# Side-chain replacements in an antibody against a DUF1797 protein

The target is a small DUF1797 domain-containing protein from Bacillaceae. The binder, an antibody Fv, starts at a site formed by the target's N-terminus, its first helix, a strand with its adjoining loop, and part of the C-terminal helix.

Target sequence: MSLDHIKNMLKTMMFYGNSQITQTVSKNQKTILSVSYKKENNMFEITYLEPAAIETHSDVDSTALAIEEAIHSHVKTPS

Starting antibody: VH: EVQLVESGGGLVQPGGSLRLSCAASGFTFSDYDMSWVRQAPGKGLEWVSLISDFDFIFYADSVKGRFIISRDNSKNTLYLQMNSLRAEDTAVYYCARDLDGYYSGVWGQGTTVTVSS VL: DIQLTQSPSFLSASVGDRVTITCRASQGVENYFAWYQQKPGKAPKLLIYGASSLQSGVPSRFSGSGSGTEFKLTISSLQPEDFATYYCQQSKYPSDITFGQGTRLEIK

Folding the sequences together gives this model.
Amino acid sequence: MSLDHIKNMLKTMMFYGNSQITQTVSKNQKTILSVSYKKENNMFEITYLEPAAIETHSDVDSTALAIEEAIHSHVKTPS
Amino acid sequence: EVQLVESGGGLVQPGGSLRLSCAASGFTFSDYDMSWVRQAPGKGLEWVSLISDFDFIFYADSVKGRFIISRDNSKNTLYLQMNSLRAEDTAVYYCARDLDGYYSGVWGQGTTVTVSS
Amino acid sequence: DIQLTQSPSFLSASVGDRVTITCRASQGVENYFAWYQQKPGKAPKLLIYGASSLQSGVPSRFSGSGSGTEFKLTISSLQPEDFATYYCQQSKYPSDITFGQGTRLEIK
């Protein structure tokens, strides 16, 4: 999934106001992160599972880059 | 060679369920985004659902809440669980392997679903 | 939903003709756009992706142009095997992927 499509997905989460939608990112049935949009403070929230962490982002671009980086790091297995 | 083979279609009553399968071969299945696209008899193409290589999942509004897309990378298989079927779900269902940008570059032959009393 | 409207719905042309099919989007889709060919009883085949990129194995007589809301598929010299139905597709938002209603091309 390209960076541009991640951005367009995040825009959809903001615009259509479905504040309870959480998008899960996983590979081989193993969850990597989830992302949701919190309308009460206009922030994206990324919940990482390994290691467990929570980040907040105020805009689509920074959120999309964080998701792409997590995906990229998971694909690069140790040599 | 790349191949996609759909199965699991059939005749079902309204309100019933079916599970479609798409067996993939000739490529690294886990690296690709996959879609379901349907075509009602004598009609055009309708996108149904997609699942990314990192399990981003999206549905058309017409099937949201009734259909569940999934993948099993260990079996090279894409699935579509169809619940609460309606007459308007009658179609040939195609499995597709998507390019970046969600253009469907490889298609199966389709499996036919008929929802009728 | 971003709606795609193709024109014409039916087209009859002779071998060797230059044929153009137009697709209009109800909203701008940038270059997230594709064209497909479907012959009777067969699955669709991707022709053009990214508005203008030719898919591998597709003859060079096919070309795509446009951006935003108006897109065109052109066949520069129509061949007998080009009898088919053609569909446009937009994919700007992964939650809203749509196809046009189709254009049936018949060879005179």

All structures and binding effects here are computed, and none is measured. Numbering is sequential along each chain rather than by an antibody convention. Antibody residues are labeled heavy-chain or light-chain, and the residues they touch always belong to the target. Each design is made from the baseline, the best design so far, and compared with it.

Design 1. Glycine goes in place of heavy-chain Tyr102, a CDR-H3 residue that rests against Met1 and His5. Predicted affinity is higher, and this becomes the baseline. Gly102 only grazes His5, and light-chain Pro94 loses contact with Met1. The ring is evidently dispensable, though the lost contacts do not explain the gain.

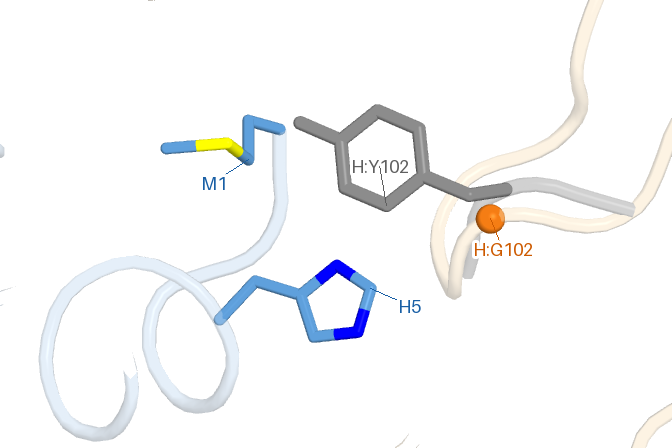
Heavy-chain glycine in place of Tyr102 near Met1 and His5, with the old side chain gray, the new one orange and target residues blue. Each close-up shows one of several predicted models, with close polar atoms joined by dashes; the description keeps to bonds found in a majority of the models.

Design 2. The heavy chain takes histidine in place of Ser30, whose backbone hydrogen-bonds to Lys27, and glycine in place of Phe58, which covers Met1 and Met9. Serine replaces light-chain Pro94, which lies against His5. The calculation strongly disfavors the combination, and no reliable binding position emerges. Stripping nonpolar cover from the first helix is a plausible cause, but no replacement is tested alone.

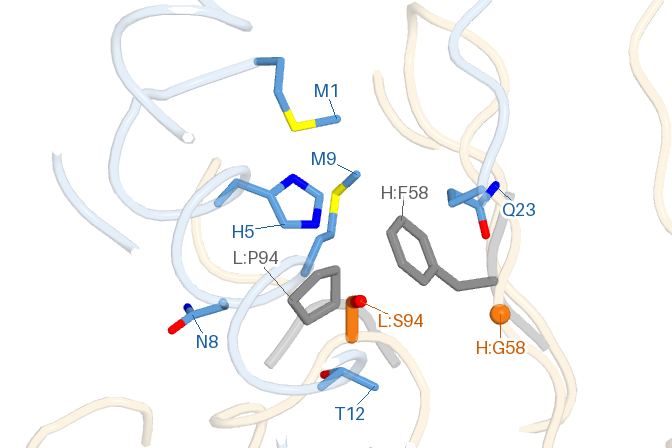
Light-chain serine in place of Pro94 and heavy-chain glycine in place of Phe58, with Met1, His5 and Met9.

Design 3. Methionine stands in place of heavy-chain Phe54 in CDR-H2. The old ring nestles among Val25, Lys27, Ile32, Ile71 and Val75, while its backbone pairs with that of Ser26. This design ranks far lower, with no dependable model of the complex. Methionine is also hydrophobic, so the patch probably needs the breadth and rigidity of a ring.

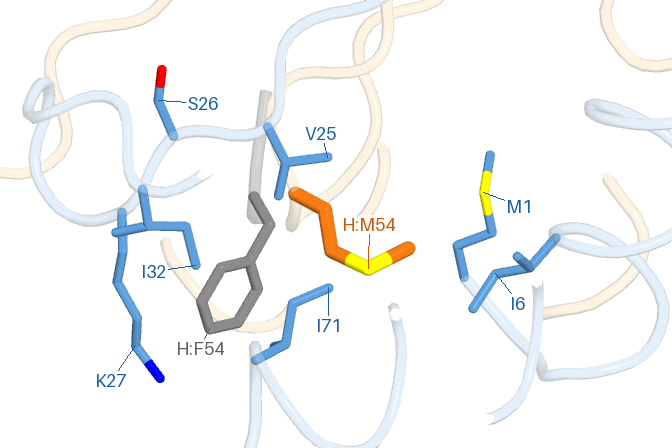
Heavy-chain methionine in place of Phe54, with Val25, Lys27, Ile32 and Ile71.

Design 4. The heavy chain receives serine in place of Asp55, which hydrogen-bonds to Ser26, and isoleucine in place of Phe56, which touches Met1, Met9, Gln23, Val25 and Ile71. Glycine replaces light-chain Ser95, a marginal neighbor of Thr12. The result is inferior by the score. Ser55 only brushes Thr24 and Ser26, Ile56 no longer reaches Met9 or Ile71, and Gly95 makes no lasting contact. Both the lost hydrogen bond and the reduced packing may contribute.

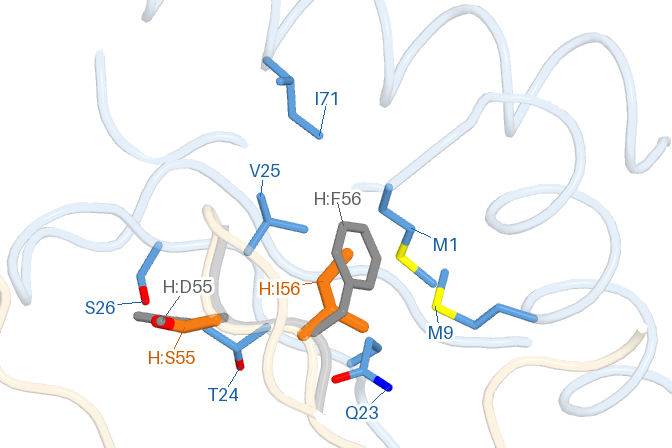
Heavy-chain isoleucine in place of Phe56 and serine in place of Asp55, with Met9, Val25, Ser26 and Ile71.

Design 5. Glutamate goes in place of heavy-chain Asp53, whose backbone bonds to Lys27, and leucine in place of heavy-chain Phe56, between the first helix and the strand. Serine replaces light-chain Pro94, against His5. The set is predicted to be severely damaging, and the antibody's placement becomes uncertain. Leucine may underfill the ring's space, although the other replacements could share the cost.

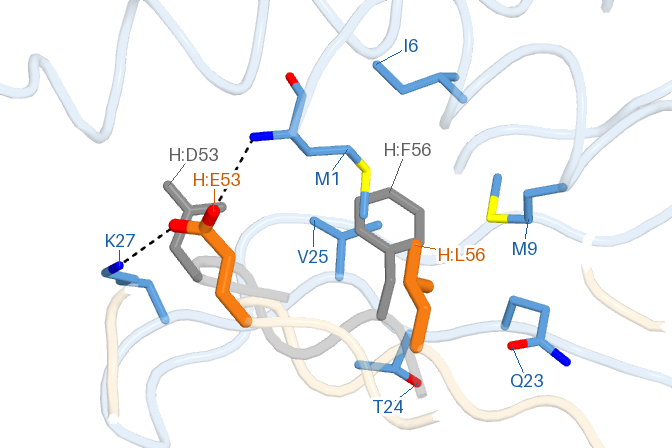
Heavy-chain leucine in place of Phe56 and glutamate in place of Asp53, with Met1, Met9, Val25 and Lys27.

Design 6. The heavy chain carries aspartate in place of Ser52, which contacts Met1, and arginine in place of Gly102, just within reach of His5. Isoleucine replaces light-chain Tyr93, which leans on Asn8. Predicted affinity is much lower, and the modeled complex is unreliable. New charges near the target's N-terminus may be hard to bury, but their effect cannot be separated from the loss of the tyrosine.

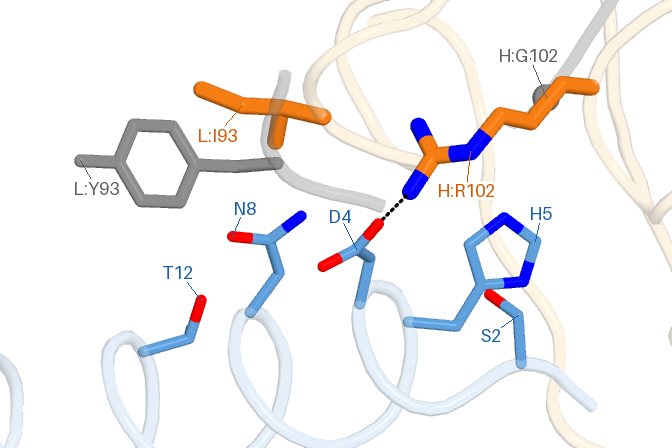
Heavy-chain arginine in place of Gly102 and light-chain isoleucine in place of Tyr93, with Asp4, His5 and Asn8.

Design 7. Aspartate goes in place of heavy-chain Phe54, on the patch around Ile32, and tyrosine in place of heavy-chain Gly102, near His5. Phenylalanine replaces light-chain Tyr93, against Asn8. The design is far inferior by the score and finds no convincing fit. Asp54 is the likeliest cause, since it would put a small charged group on a largely hydrophobic surface.

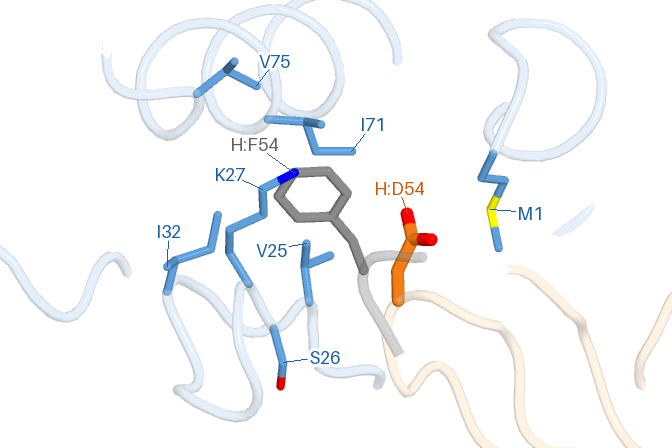
Heavy-chain aspartate in place of Phe54, with Val25, Lys27, Ile32 and Ile71.

Design 8. The heavy chain takes tyrosine in place of Phe54, on that same patch, and phenylalanine in place of Gly102, beside His5. Phenylalanine also replaces light-chain Lys92, whose backbone bonds to Asn8. The set is predicted to be tolerated, ranking about level, and the baseline stays. Tyr54 keeps the Ser26 pairing and most of the packing, trading Val75 for a hydrogen bond to His74. Phe102 covers Met1 and His5, and Phe92 retains the Asn8 bond. Keeping a ring at position 54 probably preserves the fit, though gains and losses may cancel.

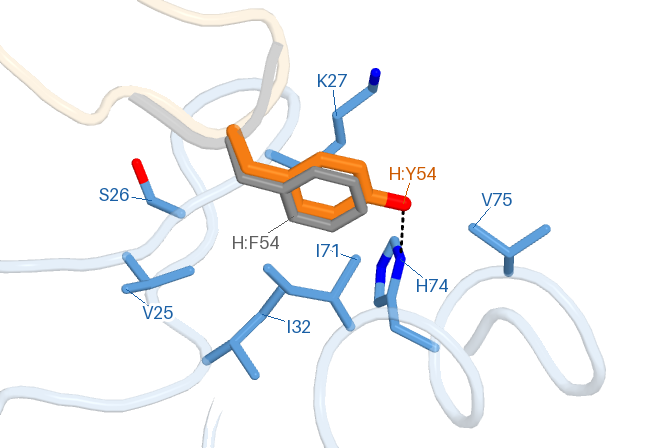
Heavy-chain tyrosine in place of Phe54, with Val25, Ser26, Ile32, Ile71 and His74.

Design 9. The heavy chain receives threonine in place of Phe54, over Val25 and Ile32, glycine in place of Phe58, over Met1 and Met9, and alanine in place of Gly102, near His5. This ranks far lower, leaving no trustworthy contacts to inspect. Removing both CDR-H2 rings probably sacrifices too much hydrophobic surface.

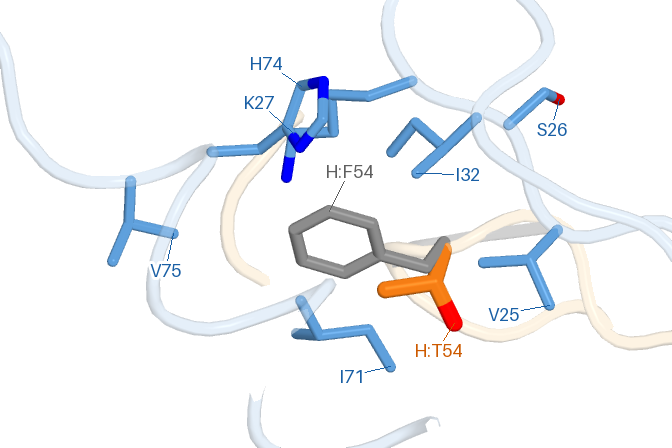
Heavy-chain threonine in place of Phe54, laid onto the earlier design's pose, with Val25, Lys27, Ile32 and Ile71.

Design 10. The sole replacement is valine in place of heavy-chain Phe56, which spans Met1, Met9, Gln23, Val25 and Ile71. Predicted affinity is far lower, and the binding arrangement is unresolved. This isolates position 56 as important. A short, branched side chain probably cannot bridge helix and strand as the ring does.

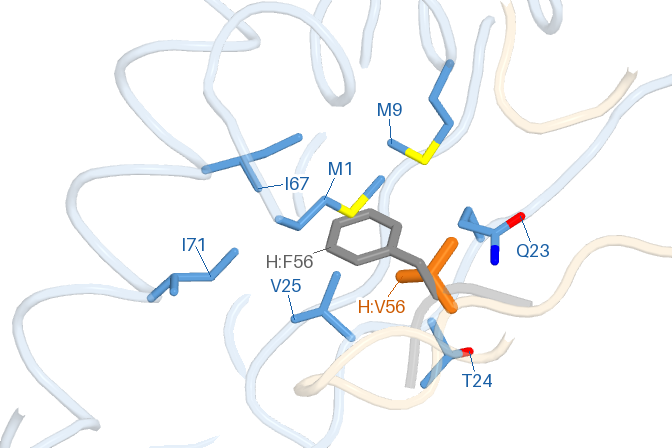
Heavy-chain valine in place of Phe56, with Met1, Met9, Gln23, Val25 and Ile71.

Design 11. Proline goes in place of heavy-chain Asp33, a CDR-H1 residue that skims Met1, and glutamate in place of heavy-chain Asp55, the hydrogen-bond partner of Ser26. The pair is heavily disfavored by the calculation and yields no credible complex. Proline may distort its loop, or the longer acid may overshoot Ser26.

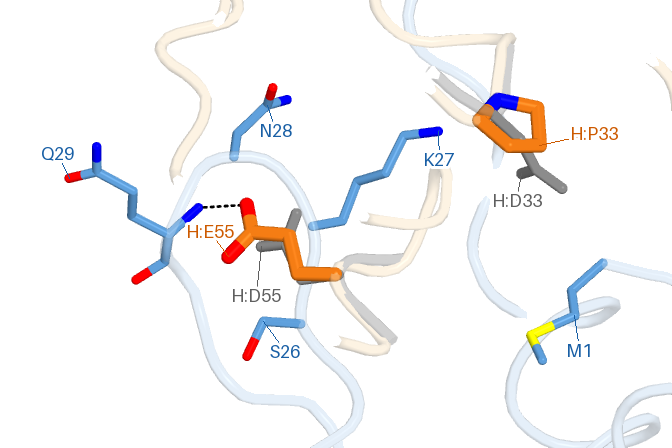
Heavy-chain glutamate in place of Asp55 and proline in place of Asp33, with Met1, Ser26 and Lys27.

Design 12. Tyrosine goes in place of heavy-chain Phe54, on the Ile32 patch, and alanine in place of light-chain Ser95, which hardly meets Thr12. The pair is predicted to be advantageous and becomes the baseline. Tyr54 keeps the Ser26 pairing and trades Val75 for Met1, while Ala95 settles against Tyr16. In the heavy chain, Asp33 now hydrogen-bonds to His5, the Ile57 backbone bonds to Gln23, Phe58 leaves Met1 and gains Thr12, and Phe56 loses Ile71. Light-chain Tyr32 gives up its bond to Asp4. The antibody seems to shift along the first helix, a benefit that cannot be assigned to either replacement alone.

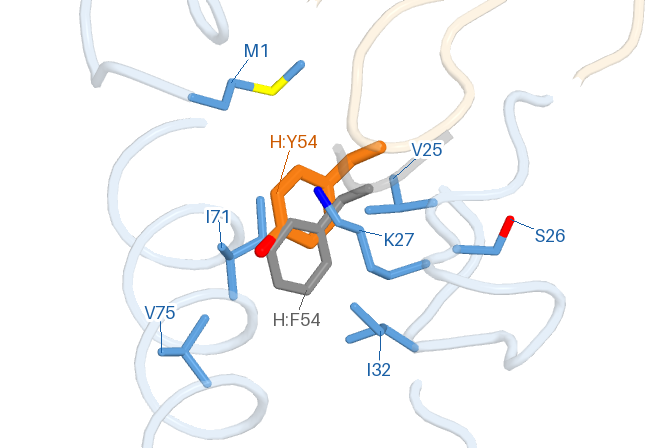
Heavy-chain tyrosine in place of Phe54, with Met1, Val25, Ser26, Ile32 and Ile71.

Design 13. The heavy chain takes arginine in place of Ser30, whose backbone bonds to Lys27, and histidine in place of Phe56, which now touches Met1, Met9, Gln23 and Val25. The design ranks much lower, and its position on the target is doubtful. A smaller, polar ring may suit the methionines poorly, and arginine could repel Lys27.

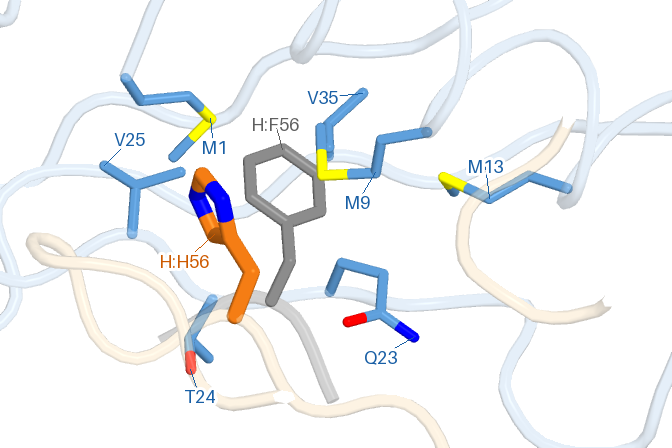
Heavy-chain histidine in place of Phe56, with Met1, Met9, Gln23 and Val25.

Design 14. Histidine stands in place of heavy-chain Phe58, which lies on Met9, Thr12 and Gln23, and asparagine in place of light-chain Ala95, against Tyr16. The pair is predicted to be very damaging, with no secure placement. Both put polar groups where nonpolar ones pack, so either could be responsible.

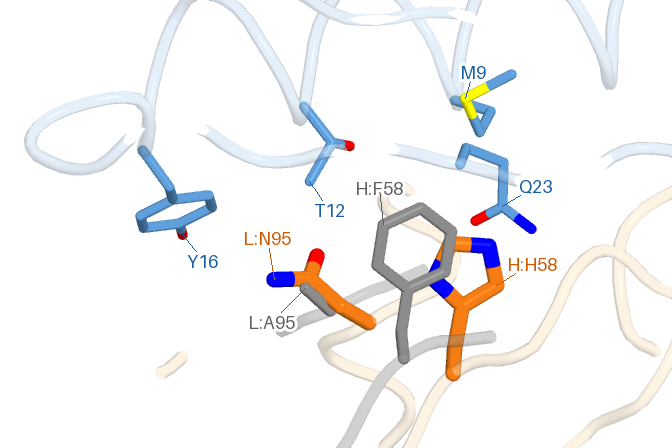
Heavy-chain histidine in place of Phe58 and light-chain asparagine in place of Ala95, with Met9, Thr12, Tyr16 and Gln23.

Design 15. The heavy chain carries aspartate in place of Ser30, backbone-bonded to Lys27, and tryptophan in place of Phe56, between Met9 and Val25. Tryptophan also replaces light-chain Asp96, which touches and hydrogen-bonds to Tyr16. Predicted affinity is lower. Asp30 keeps the backbone bond, and Trp56 extends its reach to Leu10, Met13, Val35 and Ile67. Trp96 lies on Phe15 and Tyr16 without the hydrogen bond, and light-chain Tyr93 loses Tyr16. Crowding or the missing bond may outweigh the broader packing.

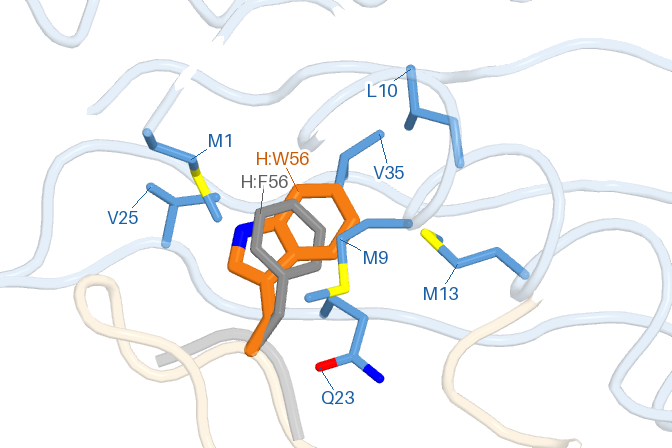
Heavy-chain tryptophan in place of Phe56, with Met9, Leu10, Met13, Val25 and Val35.

Design 16. Isoleucine goes in place of heavy-chain Leu99 and leucine in place of light-chain Lys92, neither of which holds a steady contact in this baseline. Alanine replaces light-chain Pro94, now against Met9 and Thr12. The calculation favors this design, and it becomes the baseline. Ile99 still has no stable contact, but the Leu92 backbone bonds to Asn8, and Ala94 keeps its packing while adding a backbone bond to Thr12. Unlike proline, alanine has an amide hydrogen to donate, which may help, although no replacement is isolated.

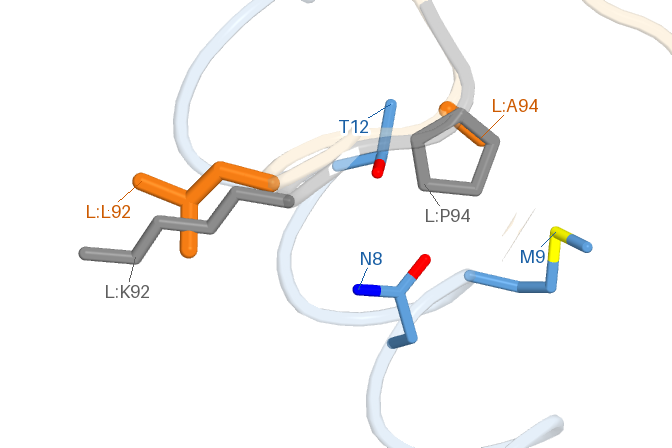
Light-chain alanine in place of Pro94 and leucine in place of Lys92, with Asn8, Met9 and Thr12.

Design 16 is the best overall, ranking far higher than the start, with a confidently predicted interface. It carries heavy-chain Tyr54, Ile99 and Gly102 and light-chain Leu92, Ala94 and Ala95.

Final antibody: VH: EVQLVESGGGLVQPGGSLRLSCAASGFTFSDYDMSWVRQAPGKGLEWVSLISDYDFIFYADSVKGRFIISRDNSKNTLYLQMNSLRAEDTAVYYCARDIDGGYSGVWGQGTTVTVSS VL: DIQLTQSPSFLSASVGDRVTITCRASQGVENYFAWYQQKPGKAPKLLIYGASSLQSGVPSRFSGSGSGTEFKLTISSLQPEDFATYYCQQSLYAADITFGQGTRLEIK

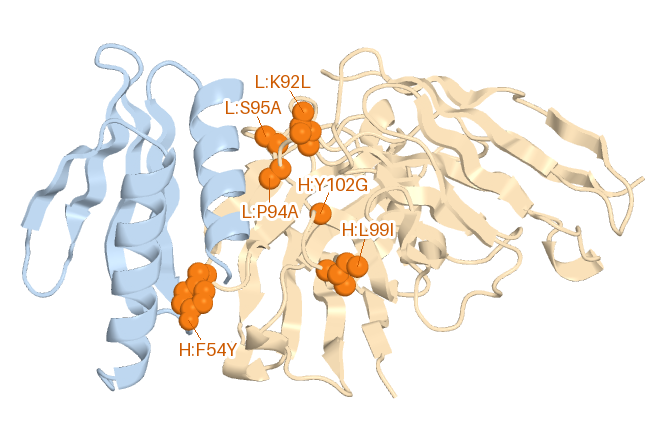
The whole final complex, with the target pale blue, the antibody pale orange and side chains that differ from the start as orange spheres.

The predictions favor an interface built on aromatic rings in heavy-chain CDR-H2: tyrosine or phenylalanine at 54 against Val25, Ile32 and Ile71, phenylalanine at 56 between Met9 and Val25, and probably phenylalanine at 58 over Met9 and Thr12. Around them, the best model has heavy-chain Asp55 bonded to Ser26, heavy-chain Asp33 bonded to His5, and backbone bonds to Gln23, Ser26 and Lys27. Glycine is preferred to tyrosine at heavy-chain 102.

Along the first helix, the favored light-chain CDR-L3 has small alanines at 94 and 95, backbone bonds to Asn8 and Thr12, Tyr93 lying over Phe15 and Tyr16, and Asp96 bonded to Tyr16. These preferences are less certain, because they come from combined replacements.

The calculations argue most clearly against giving up the rings at heavy-chain 54 and 56. Designs with polar or charged groups on the hydrophobic patches, or with tryptophans at heavy-chain 56 and light-chain 96 together, also rank lower. Matching the target's shape appears to matter more than adding bulk.